# Nanobody variants against a Lactobacillaceae thioesterase domain-containing protein

Target, a thioesterase domain-containing protein from Lactobacillaceae: MNILENFGIKIQHLDPQKTEITMAVTDRTKQPYGLLHGGMNSVLAETAASLAANAYLPEEKVAVGVNIETHHLKAVTGGELSAQATPLHLGQRLMVYQVAIHLVGNPELTSMSTVTLTAQPAPK

Starting nanobody, numbered sequentially along the chain: QLQLVESGGGLVQAGGSLRLSCTASGSLSFSGWFRQGPGKEREFVAVIIGARGNTYYVDSVKGRFTISRDNAKNTLYLQMNSLKSEDTAVYYCAAKSSYDLDTDYWGKGTRVTVSS

Folding the sequences together gives this model.
Amino acid sequence: MNILENFGIKIQHLDPQKTEITMAVTDRTKQPYGLLHGGMNSVLAETAASLAANAYLPEEKVAVGVNIETHHLKAVTGGELSAQATPLHLGQRLMVYQVAIHLVGNPELTSMSTVTLTAQPAPK
Amino acid sequence: QLQLVESGGGLVQAGGSLRLSCTASGSLSFSGWFRQGPGKEREFVAVIIGARGNTYYVDSVKGRFTISRDNAKNTLYLQMNSLKSEDTAVYYCAAKSSYDLDTDYWGKGTRVTVSS
Repeated sequence: MNILENFGIKIQHLDPQKTEITMAVTDRTKQPYGLLHGGMNSVLAETAASLAANAYLPEEKVAVGVNIETHHLKAVTGGELSAQATPLHLGQRLMVYQVAIHLVGNPELTSMSTVTLTAQPAPK
Repeated sequence: QLQLVESGGGLVQAGGSLRLSCTASGSLSFSGWFRQGPGKEREFVAVIIGARGNTYYVDSVKGRFTISRDNAKNTLYLQMNSLKSEDTAVYYCAAKSSYDLDTDYWGKGTRVTVSS
């Protein structure tokens, strides 16, 4: 069972220029005090960016994460999160995505990330 | 200019199956299926990416639809099983050129109608 299945991550749109995934906030994703674990923002951000970058790259390449910087802007206690990846830079070697996270139905950001990925030969 | 031609749509009863095909006039780097139901916006259905052919689906079709491709024939397929009335839509093949990711190519669409 992959990370998408384990956390109930759903793909809403997948395209190199825009990728949206969603995840329900459940007990599995919360800290003991009932708040979303802050690391889940980074997981969502890297997942969205990685999907988008792999859709950008030619078939012989894969995107490999280099760096992620995540800002946790608002505490989350429930609902459904949307993570939208859009490119800041798409090159032959480096891809940089911005990933905005908000609650579905509310445009206010709950998190913002920058994800840097590099192109590597795909495993045979 | 890349051309995409869909086929295989039709009328089918709920629980039935259809297989859609999309033949491209050239090679593709990214391709997938999208659909637009009556009075709705176009939505993502499935894509296939990468040399290993990794597939991704919108949640509502996971387990029922299978995307595949034949690179030698420049053809993309969508096998649709266990069809439901909410699957009624015009289905579009979409792709990006290997050389220009800012240009989206769309087929004219093939209609799928699922009746009770």

All structures and outcomes were computed rather than measured, with each mutation's effect inferred from how a structure prediction model rated the interface.

## Glutamate in place of Lys96

Glutamate in place of the binder's Lys96 weakened predicted binding relative to the starting design. The lysine had rested against target Pro16, whereas the variant could not be placed with confidence. A negative charge may have been unwelcome near target Asp15.

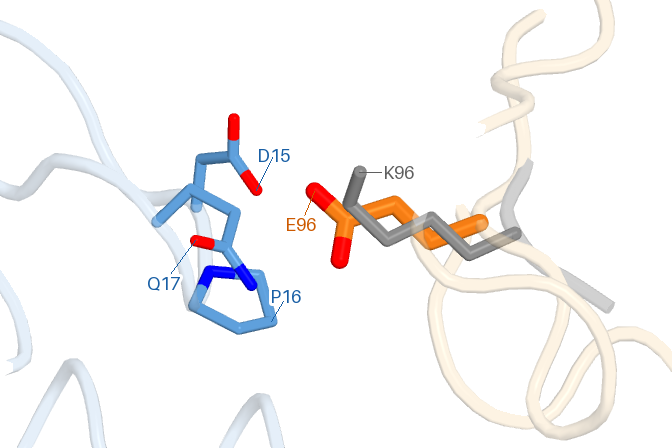
Glutamate in place of Lys96, overlaid on the earlier pose, with the old side chain gray, the new one orange and target Asp15, Pro16 and Gln17 blue. Here and below, any dashes link polar atoms that lie close in one sampled model; the discussion ignores those that don't recur across predictions.

## Valine in place of Ala51

With valine in place of Ala51, the nanobody ranked lower than the starting design. Alanine had packed against target Glu59 and shared a backbone hydrogen bond with it. No reliable binding mode emerged for valine, whose branching close to the backbone may have hindered that pairing.

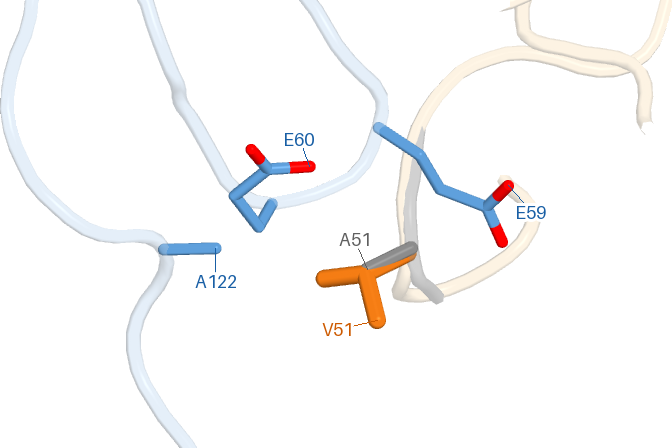
Valine in place of Ala51, with target Glu59, Glu60 and Ala122.

## Valine in place of Ile49

The nanobody with valine in place of Ile49 underperformed the starting design in silico. Isoleucine had reached target Asn54 and Ala55. Valine, one carbon smaller, perhaps fell short of that helix, and the modelled complex became uncertain.

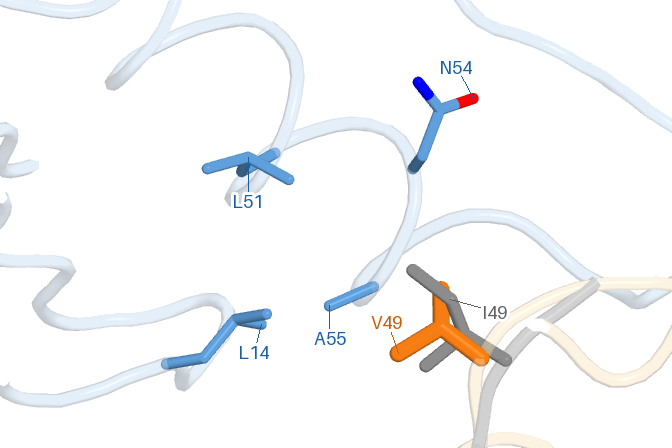
Valine in place of Ile49, with target Leu14, Leu51, Asn54 and Ala55.

## Methionine in place of Ile49

Methionine in place of Ile49 gave a better predicted binder, which became the best design so far. Methionine kept the contacts with target Asn54 and Ala55 and added target Leu14 and Leu51, although binder Ala51 stopped packing against target Glu59. The longer, flexible side chain probably filled this largely hydrophobic patch more completely.

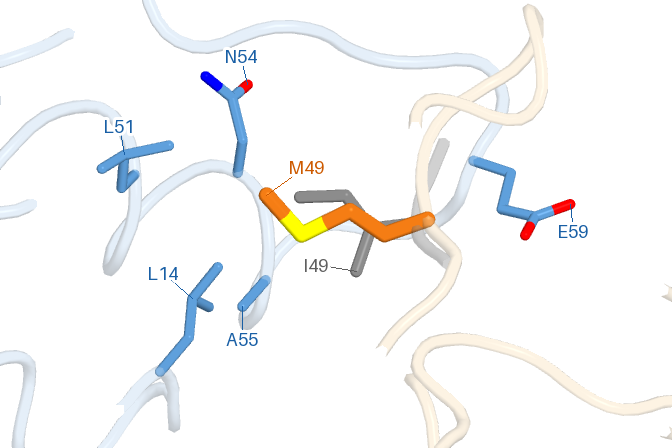
Methionine in place of Ile49, with target Leu14, Leu51, Asn54, Ala55 and Glu59.

## Glutamine in place of Phe30

Predicted binding was far weaker with glutamine in place of the binder's Phe30. The ring had covered target Leu14, Asp15, Pro16 and Ala55, and without it the model found no convincing arrangement. A polar amide was likely a poor substitute on this mostly nonpolar surface.

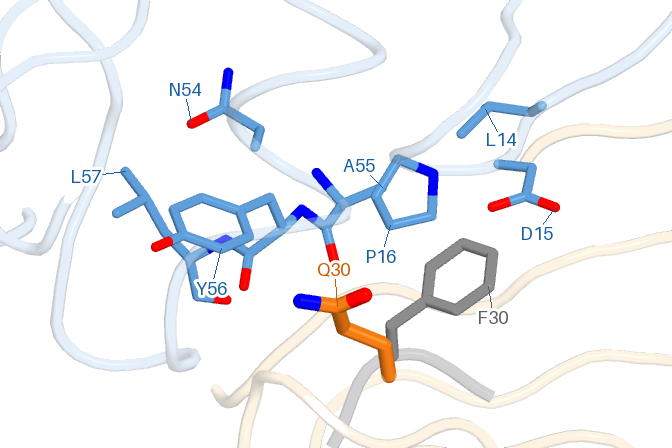
Glutamine in place of Phe30, overlaid on the earlier pose, with target Leu14 to Pro16 and Asn54 to Leu57.

## Asparagine in place of Leu28

Asparagine in place of the binder's Leu28 ranked lower than the best design so far. Leucine had only grazed target Glu59, and asparagine made no consistent contact. However, binder Phe30 lost its packing against target Leu14, Pro16 and Ala55, suggesting that residue 28 helped position the ring.

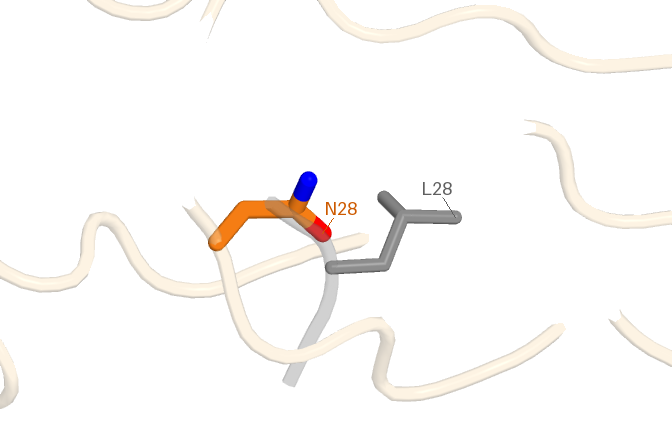
Asparagine in place of Leu28, with no target residue near enough to draw.

## Methionine in place of both Leu28 and Leu101

The nanobody with methionine in place of both Leu28 and Leu101 outperformed the best design so far in silico, and both mutations were carried forward. Met28 skimmed target Glu59 as leucine had, while Met101 kept the contact with target Tyr56 and extended to target Pro58. Because the mutations came together, neither could be credited alone.

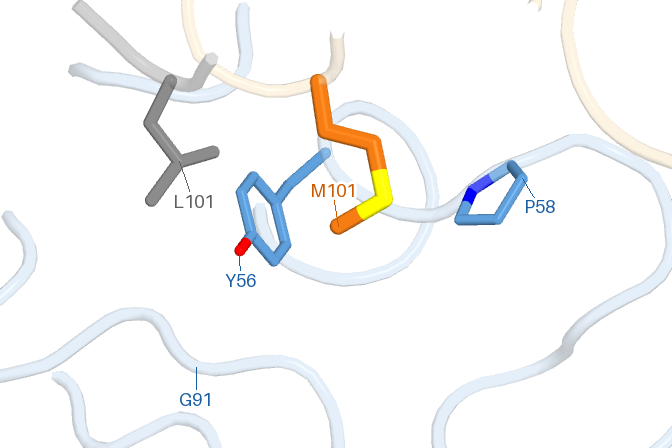
Methionine in place of Leu101, with the old binder overlaid on the new pose beside target Tyr56, Pro58 and Gly91.

## Isoleucine in place of Lys96

Isoleucine in place of Lys96 made the nanobody a much poorer predicted binder. Lysine had lain against target Pro16, but this variant had no dependable placement. Since acidic and hydrophobic replacements both ranked lower, lysine's reach or positive charge probably mattered.

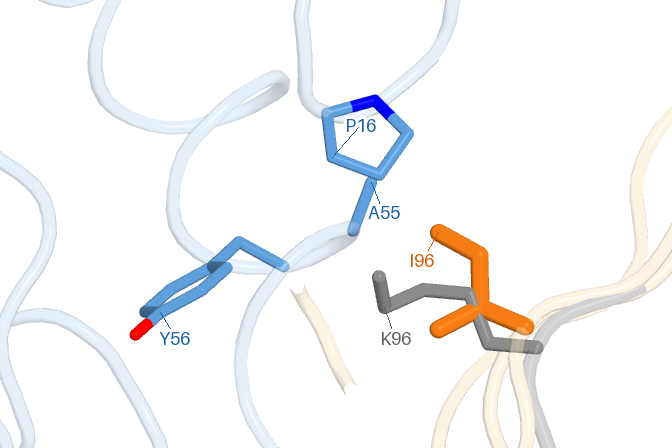
Isoleucine in place of Lys96, overlaid on the earlier pose, with target Pro16, Ala55 and Tyr56.

## Isoleucine in place of Met28

With isoleucine in place of the binder's Met28, predicted binding was weaker. Both side chains merely brushed target Glu59, so the contacts did not explain the difference.

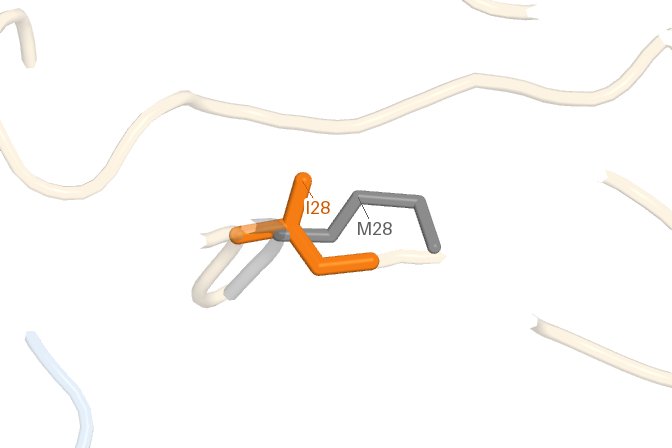
Isoleucine in place of Met28, with no target residue near enough to draw.

## Tyrosine in place of Met49

Tyrosine in place of the binder's Met49 ranked far lower. Methionine had fitted among target Leu14, Leu51, Asn54 and Ala55, whereas tyrosine left the complex poorly defined. Its rigid, hydroxyl-bearing ring was probably too bulky for that space.

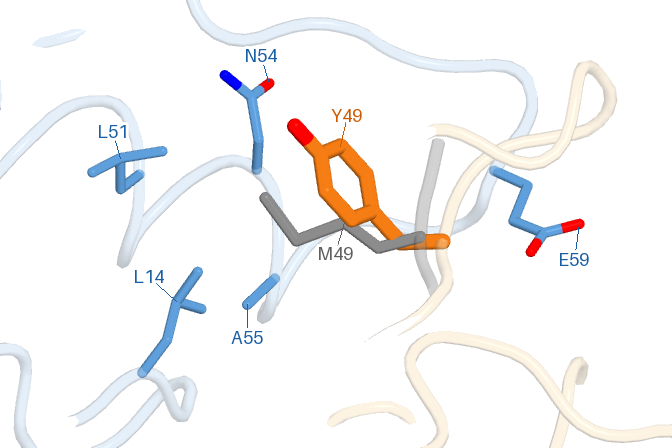
Tyrosine in place of Met49, overlaid on the earlier pose, with target Leu14, Leu51, Asn54, Ala55 and Glu59.

## Leucine in place of Asp104

Leucine in place of the binder's Asp104 strengthened predicted binding and was kept in the best design so far. Aspartate had sat near the similarly charged target Asp15, whereas leucine packed against target Pro16. Binder Phe34 also gained contact with target Asp15, and binder Lys96 formed a hydrogen bond to the backbone of target Tyr56. Exchanging repulsion for nonpolar contact plausibly let the surfaces settle together.

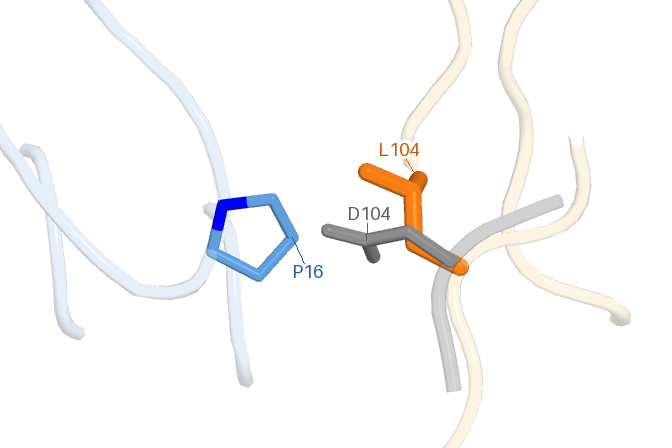
Leucine in place of Asp104, with target Pro16.

## Proline in place of Met101

Proline in place of the binder's Met101 left the ranking about the same, and methionine stayed. In the best design so far, methionine lay against target Tyr56, Leu57 and Pro58. Proline made only glancing contact with target Tyr56 and Pro58, and binder Phe34 lost target Asp15. Close packing at position 101 therefore seemed dispensable.

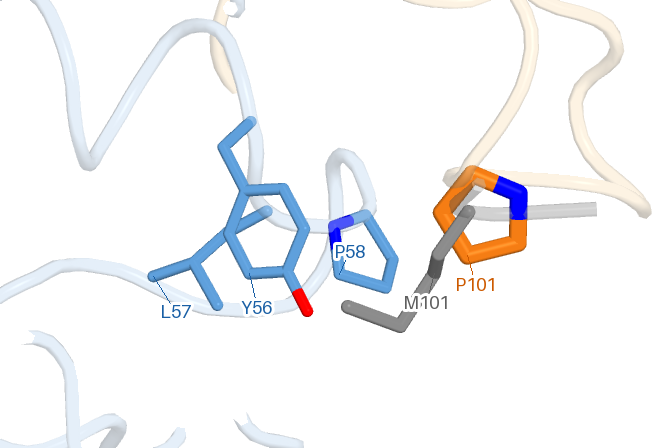
Proline in place of Met101, with target Tyr56, Leu57 and Pro58.

## Tyrosine in place of Gly50

With tyrosine in place of Gly50, the nanobody underperformed in silico. Glycine had scarcely met target Glu59, while tyrosine leaned on target Asn54 and Val62, and binder Met101 gained target Gln92. These added contacts did not account for the decline, though glycine's small size or backbone freedom may have mattered.

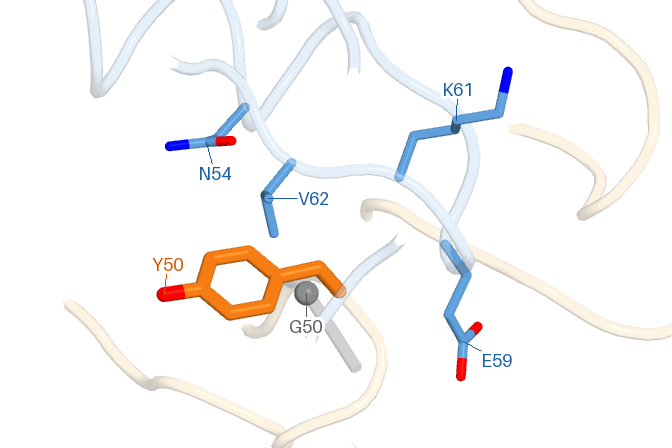
Tyrosine in place of Gly50, with target Asn54, Glu59, Lys61 and Val62.

## Phenylalanine in place of Tyr56

Predicted binding was essentially unchanged with phenylalanine in place of the binder's Tyr56, and tyrosine was retained. Both rings engaged target Leu4, Ile11, Leu14 and Leu51, although in the variant binder Phe34 no longer met target Asp15. The hydroxyl apparently contributed little.

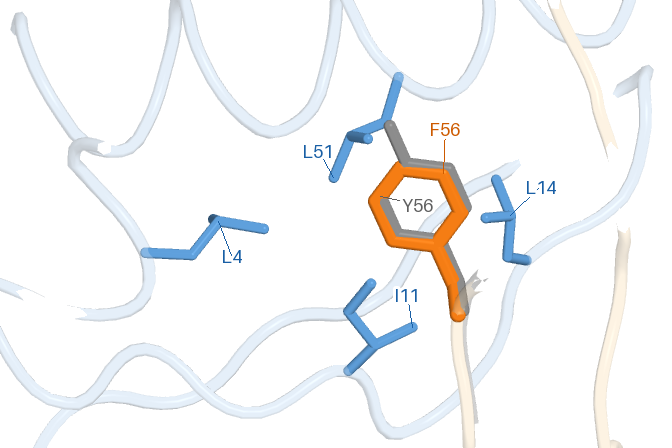
Phenylalanine in place of binder Tyr56, with target Leu4, Ile11, Leu14 and Leu51.

## Leucine in place of Tyr56

Leucine in place of the nanobody's Tyr56 produced a far poorer predicted binder. It kept the contact with target Ile11 but lost target Leu4, Leu14 and Leu51. Hydrophobicity alone seemed insufficient, as spanning this patch likely required a broad ring.

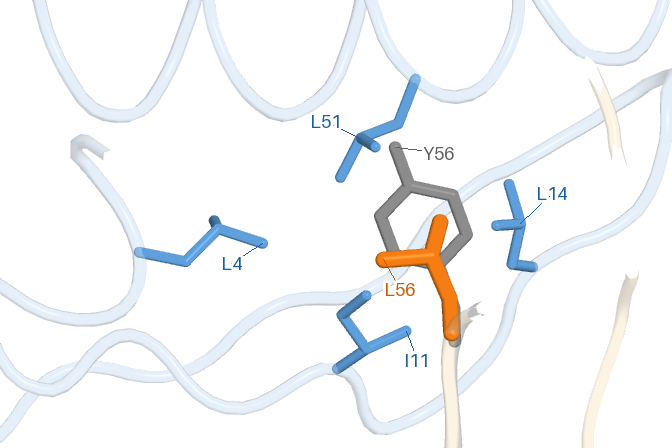
Leucine in place of binder Tyr56, with target Leu4, Ile11, Leu14 and Leu51.

## Leucine in place of Ala51

Leucine in place of the binder's Ala51 ranked about level with the best design so far and was not carried forward. The backbone hydrogen bond with target Glu59 persisted, the new side chain reached target Ala122, and binder Phe30 regained target Leu14. Leucine branches farther from the backbone than valine, so shape may have mattered more here than size.

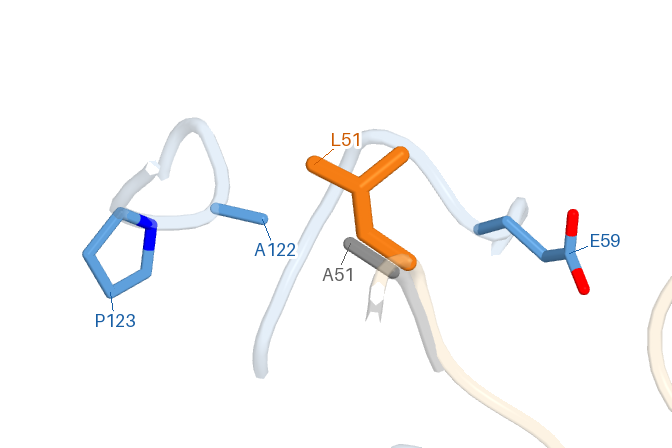
Leucine in place of Ala51, with target Glu59, Ala122 and Pro123.

## Arginine in place of Tyr56

Arginine in place of the binder's Tyr56 underperformed in silico by a wide margin. It still reached target Ile11 and Leu14 but lost target Leu4 and Leu51, while binder Phe34 parted from target Asp15. A flexible, charged side chain was probably ill suited to this hydrophobic patch.

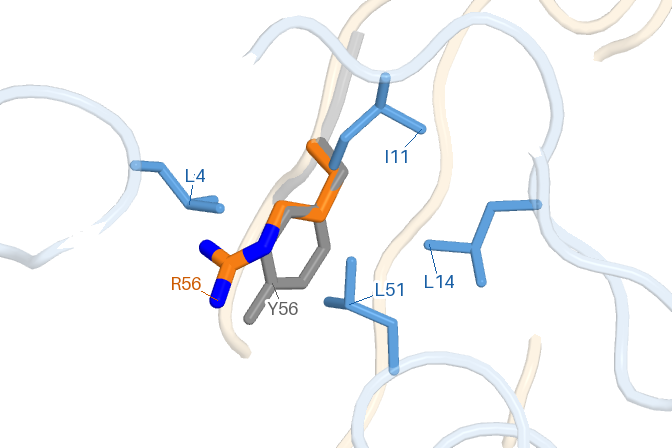
Arginine in place of binder Tyr56, with target Leu4, Ile11, Leu14 and Leu51.

## Met28, Met49, Met101 and Leu104 together

The best design overall carried methionine in place of Leu28, Ile49 and Leu101, and leucine in place of Asp104. It ranked far higher than the starting nanobody, and its interface was predicted with confidence.

Its sequence: QLQLVESGGGLVQAGGSLRLSCTASGSMSFSGWFRQGPGKEREFVAVIMGARGNTYYVDSVKGRFTISRDNAKNTLYLQMNSLKSEDTAVYYCAAKSSYDMDTLYWGKGTRVTVSS

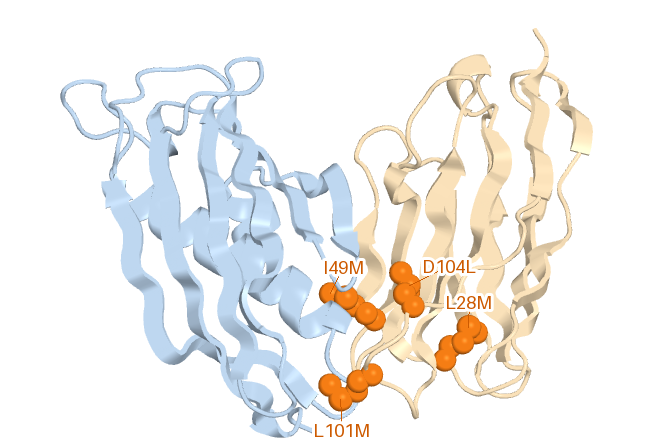
The whole final complex, with the target pale blue, the binder pale orange and the side chains that differ from the start as orange spheres.

The predictions favored nonpolar side chains shaped to the surface around target Leu14, Pro16, Leu51 and Ala55. On the binder, that meant tyrosine or phenylalanine at 56, phenylalanine at 30 and flexible methionine at 49. Near target Pro16, they favored lysine at binder position 96 and leucine at 104. Glycine was preferred at 50, and either alanine or leucine at 51 preserved the backbone pairing with target Glu59. Methionine suited position 28, while 101 accepted methionine or proline. Binder Phe34, Phe44 and Val47 added packing, and binder Asp59 and Arg69 formed salt bridges with target Lys10 and Glu59 respectively, though none of these was varied.

The predictions disfavored acidic binder residues near target Asp15, isoleucine at 96 and loss of the ring at 30 or 56. They also weighed against valine or tyrosine at 49, tyrosine at 50, valine at 51, and asparagine or isoleucine at 28.